# Designing a nanobody against a phosphohexomutase domain

Target sequence: MIPWLLVAGIMSSSGKPLSELVNDRMKLFPCSGEINRKLTDPRGALEVIREHYSADALCVDETDGLSFEFTDWRFNLRMSNTEPVIRLNVESRGDPALMTKQTDEILALLKDQ

Starting nanobody sequence: QVQLVESGGGLVQAEGSLRLSCLVSGDVDDDSLLGWYRQAPGKQREFVARIRDVRGIHYADSVRGRFTISKDNSKKTLYLQMGSLQPEDTAVYYCRLIIENGYWGQGTQVTVSS

The two are predicted to dock like this:
Amino acid sequence: MIPWLLVAGIMSSSGKPLSELVNDRMKLFPCSGEINRKLTDPRGALEVIREHYSADALCVDETDGLSFEFTDWRFNLRMSNTEPVIRLNVESRGDPALMTKQTDEILALLKDQ
Amino acid sequence: QVQLVESGGGLVQAEGSLRLSCLVSGDVDDDSLLGWYRQAPGKQREFVARIRDVRGIHYADSVRGRFTISKDNSKKTLYLQMGSLQPEDTAVYYCRLIIENGYWGQGTQVTVSS
């Protein structure tokens, strides 16, 4: 979740178009984009992810699904209220390979449930 | 390419022990997430245990306390030490590299008799 007041302030102060600001941020914080998966048991899959990552997480926020933060990466995982769909976003600090590796592992764990 | 080859299955009496091995070959780093799964006749494949390192170990509730997963990165081998075996543990056991579209071994049969 991105606070819109922060985005608007950056756009006003920088003078850059939104597309250029997004590219600059992605160089610093590579991200997977929003990944959607249809699962047989989305609630069960979410519990597997919680159990798997809880011991290593530095911060956990469950306001909007599961938001887990680690030293060099983070993810948010949430369920659709209307479909058996899970939405995943993964981001790292300057490390696209880490972001990709963690994304692949999370997706594998989700698919098994 | 990655290949996974299980061994160590067999017939064992209830309350017995068995150690499964999985030789991992190909481009797999020491930080890879590996696991054991099993499939009993007429059932879906189910999770048994997974390991990244000695601090990143997880077990299914049905095997916690009886099974121990470990790996030896120098030998590229994943292990499952199975103790207090019951007939309900009878299944084909599979080794897996846990990534999306990941790799599975051929499986090794474990049969626990009463």
């Amino acid at each position: 979740m991105i606070p819109w007041l922060l985005v608007a302030g950056i756009m006003s102060s920088s003078g850059k178009p939104l597309s250029e600001l997004v590219n600059d941020r992605m160089k610093l914080f590579p991200c997977s984009g929003e990944i959607n998966r249809k699962l047989t048991d989305p609630r069960g899959a979410l519990e597997v992810i919680r159990e798997h990552y809880s011991a290593d997480a530095l911060c956990v926020d469950e306001t909007d699904g599961l938001s887990f933060e680690f030293t060099d990466w983070r993810f948010n995982l949430r369920m659709s209220n209307t479909e058996p769909v899970i939405r995943l976003n993964v981001e790292s600090r300057g490390d696209p390979a880490l972001m990709t590796k963690q994304t692949d592992e999370i997706l594998a764990l989700l698919k098994d449930q | 390419q990655v290949q996974l080859v299980e061994s160590g299955g067999g017939l064992v009496q209830a309350e017995g022990s068995l150690r499964l091995s999985c030789l991992v070959s190909g481009d797999v780093d020491d930080d890879s997430l590996l696991g054991w799964y099993r499939q009993a006749p007429g059932k879906q494949r189910e999770f048994v245990a997974r390991i990244r390192d000695v601090r990143g170990i997880h077990y299914a509730d049905s095997v916690r306390g009886r099974f121990t997963i470990s790996k030896d990165n120098s030998k590229k081998t994943l292990y499952l030490q199975m103790g207090s075996l019951q007939p309900e543990d009878t299944a084909v056991y599979y080794c897996r590299l846990i990534i999306e579209n990941g790799y599975w071994g051929q499986g090794t049969q474990v049969t626990v008799s009463s």

The target is an alpha-D-phosphohexomutase C-terminal domain-containing protein from Gammaproteobacteria. The site is mostly helical, spanning target residues 48–56 and 101–112, with R37 on a strand. Its charged side chains surround H52 and the hydrophobic L107 and L109.

Nothing here has been made or tested; all structures and binding effects are predictions. Numbering is sequential along each chain, not by antibody convention. Each step changes the baseline, the best nanobody so far.

## Around target H52

Step 1. Does H58->Y + I98->V raise, lower or preserve binding?

Prediction: It lowers it sharply. In the baseline, H58 in CDR2 rests against target E51 and H52, and I98 in CDR3 against target L109. With one ring enlarged and one hydrophobic side chain shortened, no reliable bound arrangement emerges. Neither change can be singled out.

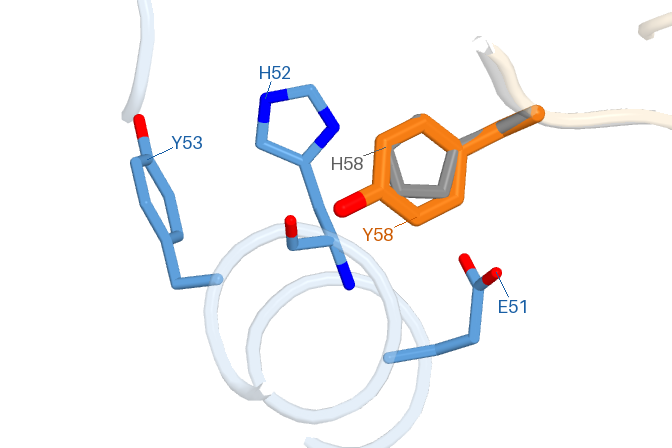
H58->Y overlaid on the baseline pose near target E51, H52 and Y53, with the old side chain gray, the new orange and target residues blue. Here and below, any dashes link polar atoms that lie close in one sampled model; the text counts only contacts that most of the models share.

Step 2. Might L33->Y + R52->S make this a weaker binder?

Prediction: Yes, much weaker. L33 in CDR1 lies against target H52, E105 and L109, while R52 in CDR2 forms a salt bridge with target E105. Tyrosine may crowd the first spot and serine cannot supply the charge, but the variant's placement is too uncertain to tell.

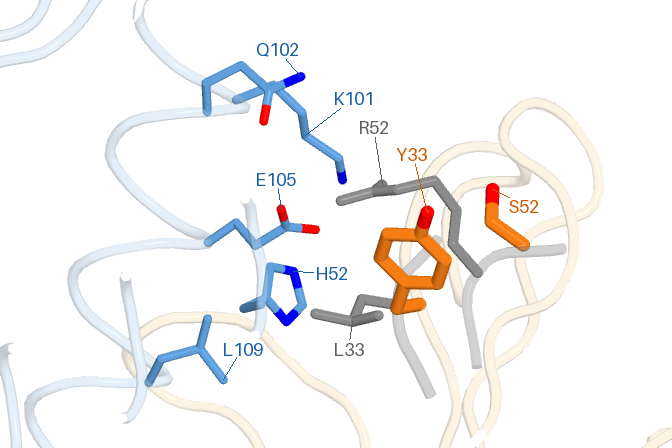
L33->Y + R52->S near target H52, K101, E105 and L109.

## CDR3 and the edges of the site

Step 3. Is G56->R + I99->S + E100->D worth synthesizing for tighter binding?

Prediction: Yes, likely worth it. Glycine had no steady contact, whereas R56 in CDR2 pairs with target D56. The shorter D100 trades a salt bridge with target R37 for one with target K111, keeping its backbone hydrogen bond to target D104. S99 only grazes target D104, where isoleucine packed, and binder R50 loses its bridge to target E51. The new charge pairs plausibly outweigh these losses, though no change is isolated. This becomes the baseline.

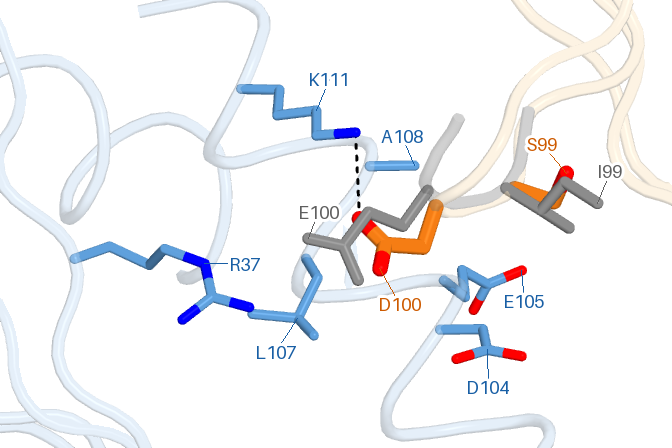
E100->D + I99->S near target R37, D104, L107 and K111.

Step 4. Hypothetically, would R96->M + S99->Y make binding worse or better?

Prediction: Far worse, with no dependable pose. Methionine cannot reproduce the salt bridge from binder R96 to target D112, and tyrosine adds bulk where serine just brushes target D104 and A108. Either could be responsible.

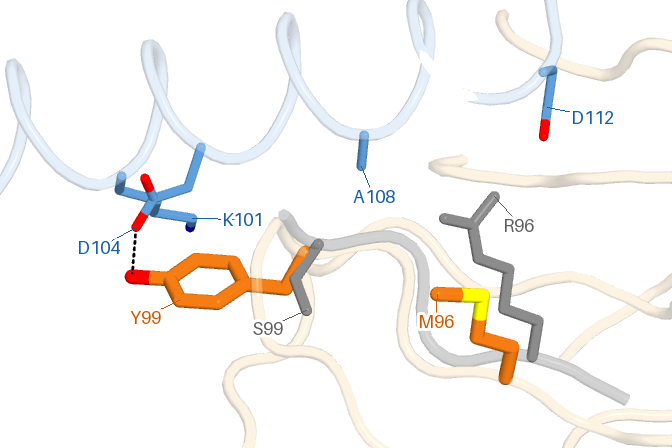
S99->Y + R96->M near target D104, A108 and D112.

## Facing target H52 and L109

Step 5. Would you expect L33->V + R50->K to destabilise the complex?

Prediction: Yes, probably severely; the nanobody finds no convincing position. R50 in CDR2 hydrogen-bonds to target H52 and lies against both it and target L109. Lysine keeps the charge but lacks arginine's flat, hydrogen-bonding tip, while valine may fall short of target H52 and E105, which leucine reaches.

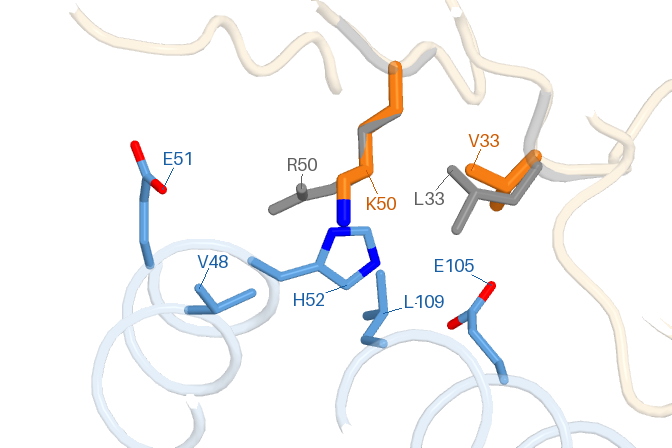
R50->K + L33->V overlaid on the baseline pose near target H52, E105 and L109.

Step 6. Is D29->G + R50->N an upgrade?

Prediction: No, a major downgrade, and the pose is uncertain. D29 in CDR1 has no steady contact in this baseline. That makes R50 the likelier cause, as asparagine is probably too short to span target H52 and L109.

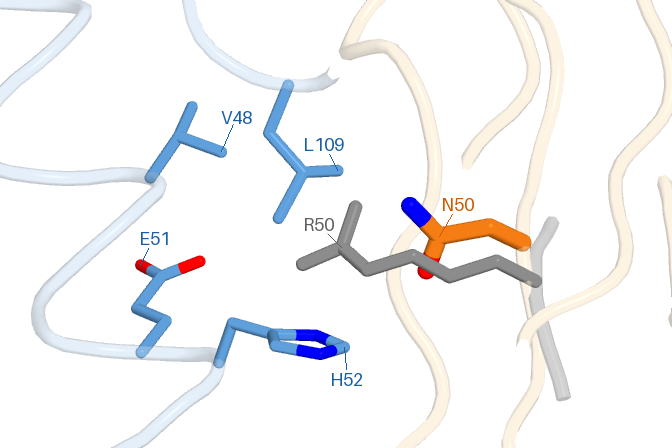
R50->N near target V48, E51, H52 and L109.

Step 7. Does I98->V alone raise, lower or preserve binding?

Prediction: It lowers it. In this baseline, I98 only skims target A108 and L109, whereas the smaller valine settles against L109. That looks like a gain, so the contacts do not explain the decline.

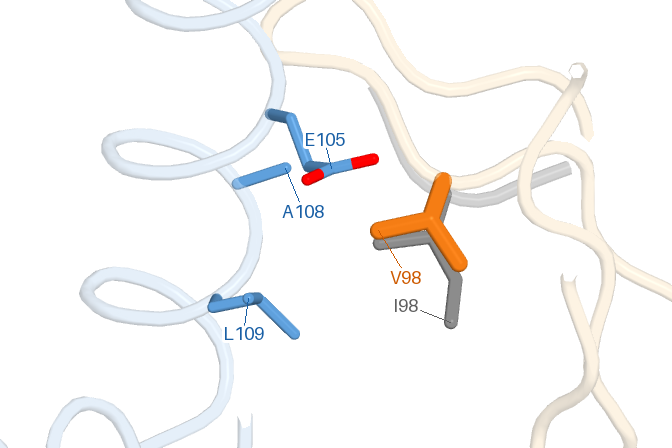
I98->V near target E105, A108 and L109.

Step 8. Could you tell me whether R50->G makes a weaker binder?

Prediction: Yes, a far weaker one, with no trustworthy pose. Glycine removes the side chain that hydrogen-bonds to target H52 and covers target L109. This single change suggests that the arginine is an anchor, consistent with the lysine and asparagine variants.

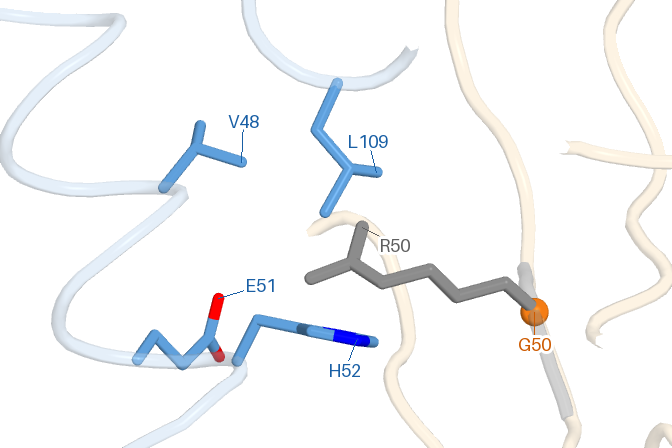
R50->G overlaid on the baseline pose near target H52 and L109.

Step 9. If tighter binding is the goal, is H58->R worth making?

Prediction: No, it probably binds far worse. Arginine might seem a natural partner for target E51, yet no reliable complex forms. A flexible chain may be a poor substitute for a ring lying against target E51 and H52.

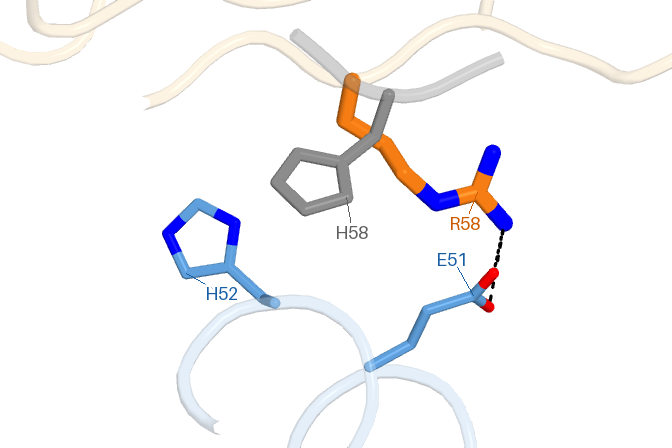
H58->R near target E51 and H52.

Step 10. Would H58->Y + I98->V make the present baseline worse or better at binding?

Prediction: Better. Y58 keeps histidine's packing against target E51 and H52 and adds a hydrogen bond to that H52's backbone. V98 and binder L33 pack against target L109, while binder R50 and R55 gain salt bridges with target D112 and D56, respectively.

Since valine alone does worse, tyrosine appears to supply the gain. The same pair fares badly in step 1, so the benefit seems to depend on the changes from step 3. This becomes the baseline.

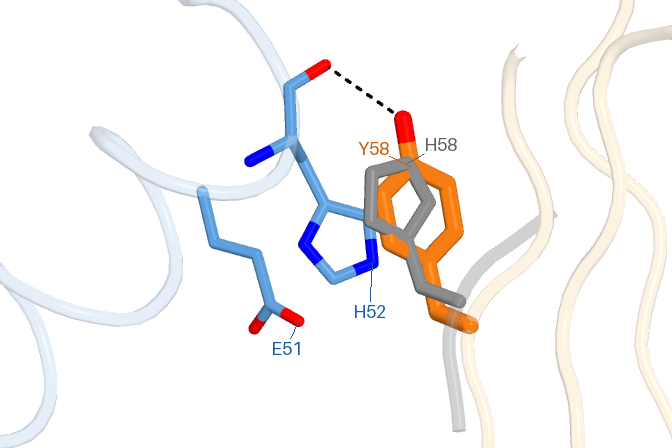
H58->Y near target E51 and H52.

## CDR1, CDR2 and the helix bearing target K101

Step 11. Would you expect L33->D + R52->L to destabilise the complex?

Prediction: Yes, probably badly, leaving no clear bound position. Aspartate puts a negative charge where leucine meets target E105 and L109, and L52 cannot keep arginine's salt bridge to that glutamate. Both look unsuitable, though their effects are not separated.

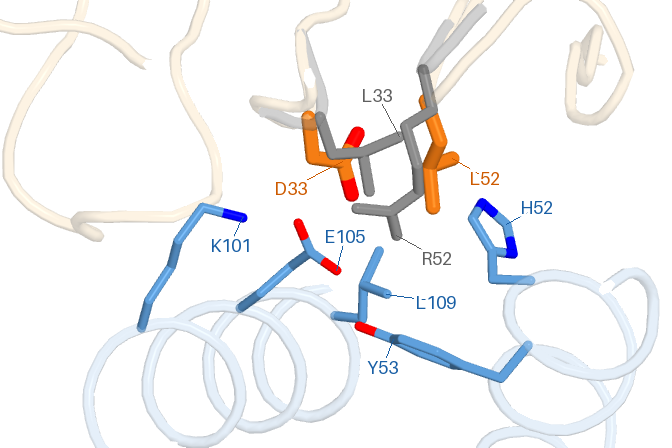
R52->L + L33->D overlaid on the baseline pose near target K101, E105 and L109.

Step 12. Is D53->T an upgrade?

Prediction: Yes, an upgrade. Neither residue at this CDR2 position contacts the target steadily, so the effect is presumably indirect, perhaps through loop shape or the loss of a negative charge. Binder D29 now packs against target K101, and binder D100 no longer holds its charge close to target D104, although binder R55 loses its bridge to target D56. This becomes the baseline.

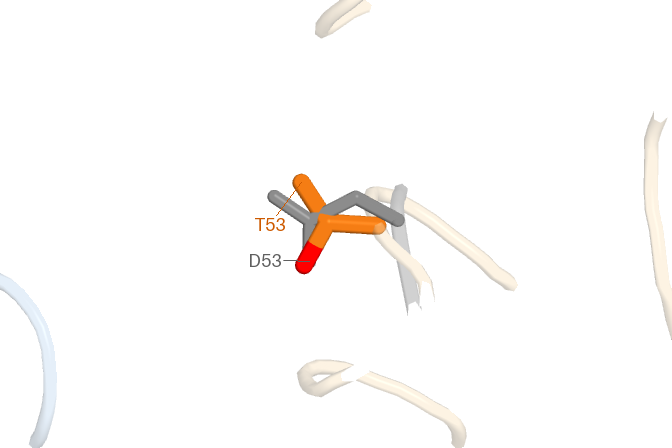
D53->T, with no target residue close enough to draw.

Step 13. Does D31->N raise, lower or preserve binding?

Prediction: It roughly preserves it. D31 in CDR1 forms a salt bridge with target K101, which neutral asparagine merely brushes. Binder D29 also loses its packing there, and binder R52 comes near the lysine's like charge. This bridge appears dispensable, but the baseline keeps D31.

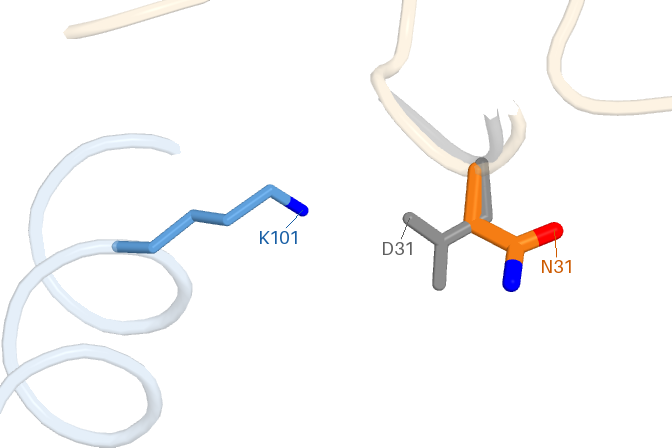
D31->N beside target K101.

## CDR3 and the CDR2 loop

Step 14. Might R52->W + V98->S + D100->L weaken binding?

Prediction: Yes, greatly, and no credible pose remains. Tryptophan and leucine cannot form the salt bridges to target E105 and K111, respectively, and serine offers target L109 little hydrophobic surface. The blame cannot be apportioned.

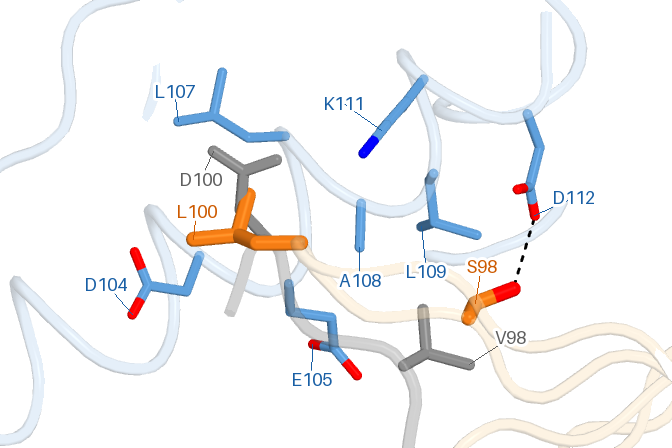
D100->L + V98->S near target D104, L107, L109 and K111.

Step 15. Is V98->I + S99->K + D100->Y worth synthesizing for tighter binding?

Prediction: No, it probably binds much worse. Y100 still lies against target D104 and L107, but lacks the backbone hydrogen bond to D104 and the salt bridge to target K111. I98 and K99 make only glancing contact. Binder D29 also lets go of target K101, and binder L33 of target L109. Packing at position 100 apparently cannot offset these combined losses.

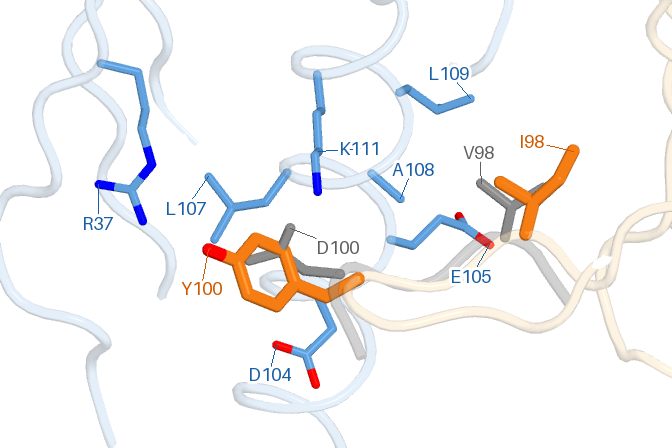
D100->Y + V98->I near target D104, L107, L109 and K111.

Step 16. Hypothetically, would S32->D + R56->Y + R96->I make binding worse or better?

Prediction: Far worse, with the placement unresolved. The two replaced arginines form salt bridges with target D56 and D112, which neutral side chains cannot keep. In CDR1, aspartate brings a negative charge where serine grazes target K101 and E105. Any of these could contribute.

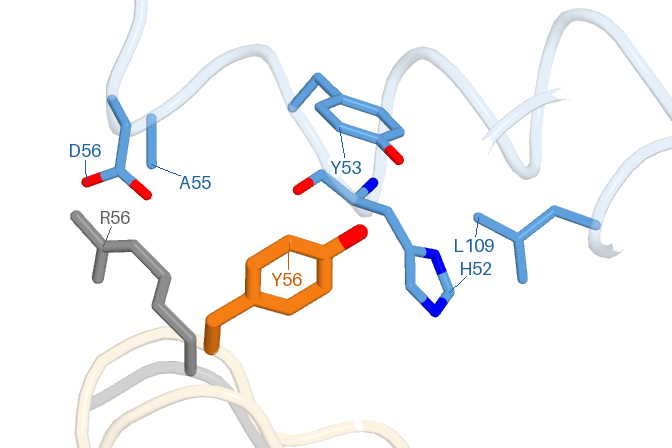
R56->Y overlaid on the baseline pose near target H52, A55 and D56.

Step 17. Would you expect R56->N + S99->T + N101->D to destabilise the complex?

Prediction: Yes, probably substantially. N56 hydrogen-bonds to target H52 but gives up arginine's packing on target A55 and salt bridge with target D56. Binder N101 hydrogen-bonds to target D104, whereas D101 has no steady contact, plausibly through charge repulsion. T99, like serine, makes little contact. A new hydrogen bond from binder D100 to the backbone of target K111 does not appear to compensate.

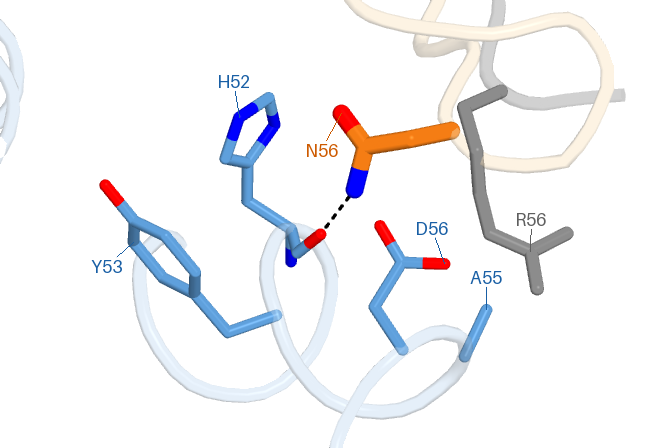
R56->N near target H52, A55 and D56.

Step 18. Is V54->A an upgrade?

Prediction: No, more of a sidegrade. Neither side chain at this CDR2 position touches the target steadily, which probably explains why trimming it matters little. The baseline stays.

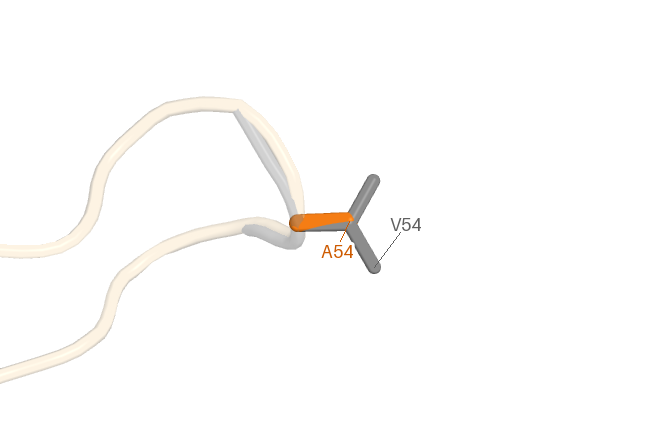
V54->A, with no target residue close enough to draw.

## What the target wants

The best design comes from step 12 and carries D53->T + G56->R + H58->Y + I98->V + I99->S + E100->D. It is predicted to bind far better than the start, with a confidently modelled interface.

Final nanobody sequence: QVQLVESGGGLVQAEGSLRLSCLVSGDVDDDSLLGWYRQAPGKQREFVARIRTVRRIYYADSVRGRFTISKDNSKKTLYLQMGSLQPEDTAVYYCRLVSDNGYWGQGTQVTVSS

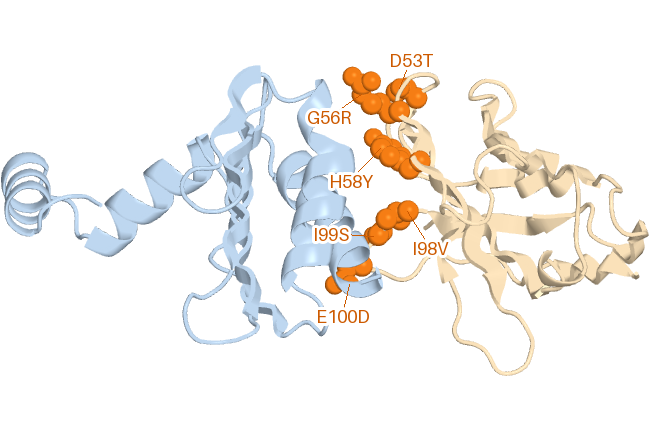
The final complex, with the target pale blue, the binder pale orange and side chains that differ from the start as orange spheres.

The predictions favor a compact hydrophobic centre ringed by matched charges. Binder L33 and V98 cover target L109, and R50 reaches it too while bonding to target H52 and D112. Position 58 favors a ring against target E51 and H52, with tyrosine and V98 helping only in the remodelled background.

Around this centre, the predictions favor arginines at binder positions 52, 56 and 96, facing target E105, D56 and D112. Framework Y37 also hydrogen-bonds to target D112. Binder D100 supplies a short acidic partner for target K111, and binder N101 a neutral one for target D104. Much of this evidence comes from combined changes, so individual contributions remain uncertain.

Binder D29 and D31 pair with target K101, though the charge at 31 looks optional. Away from the contacts, binder position 53 favors threonine over aspartate, and 54 tolerates alanine. The predictions argue against replacing R50, putting arginine at 58, stripping away the outer salt bridges, or adding negative charge opposite target D104 and E105.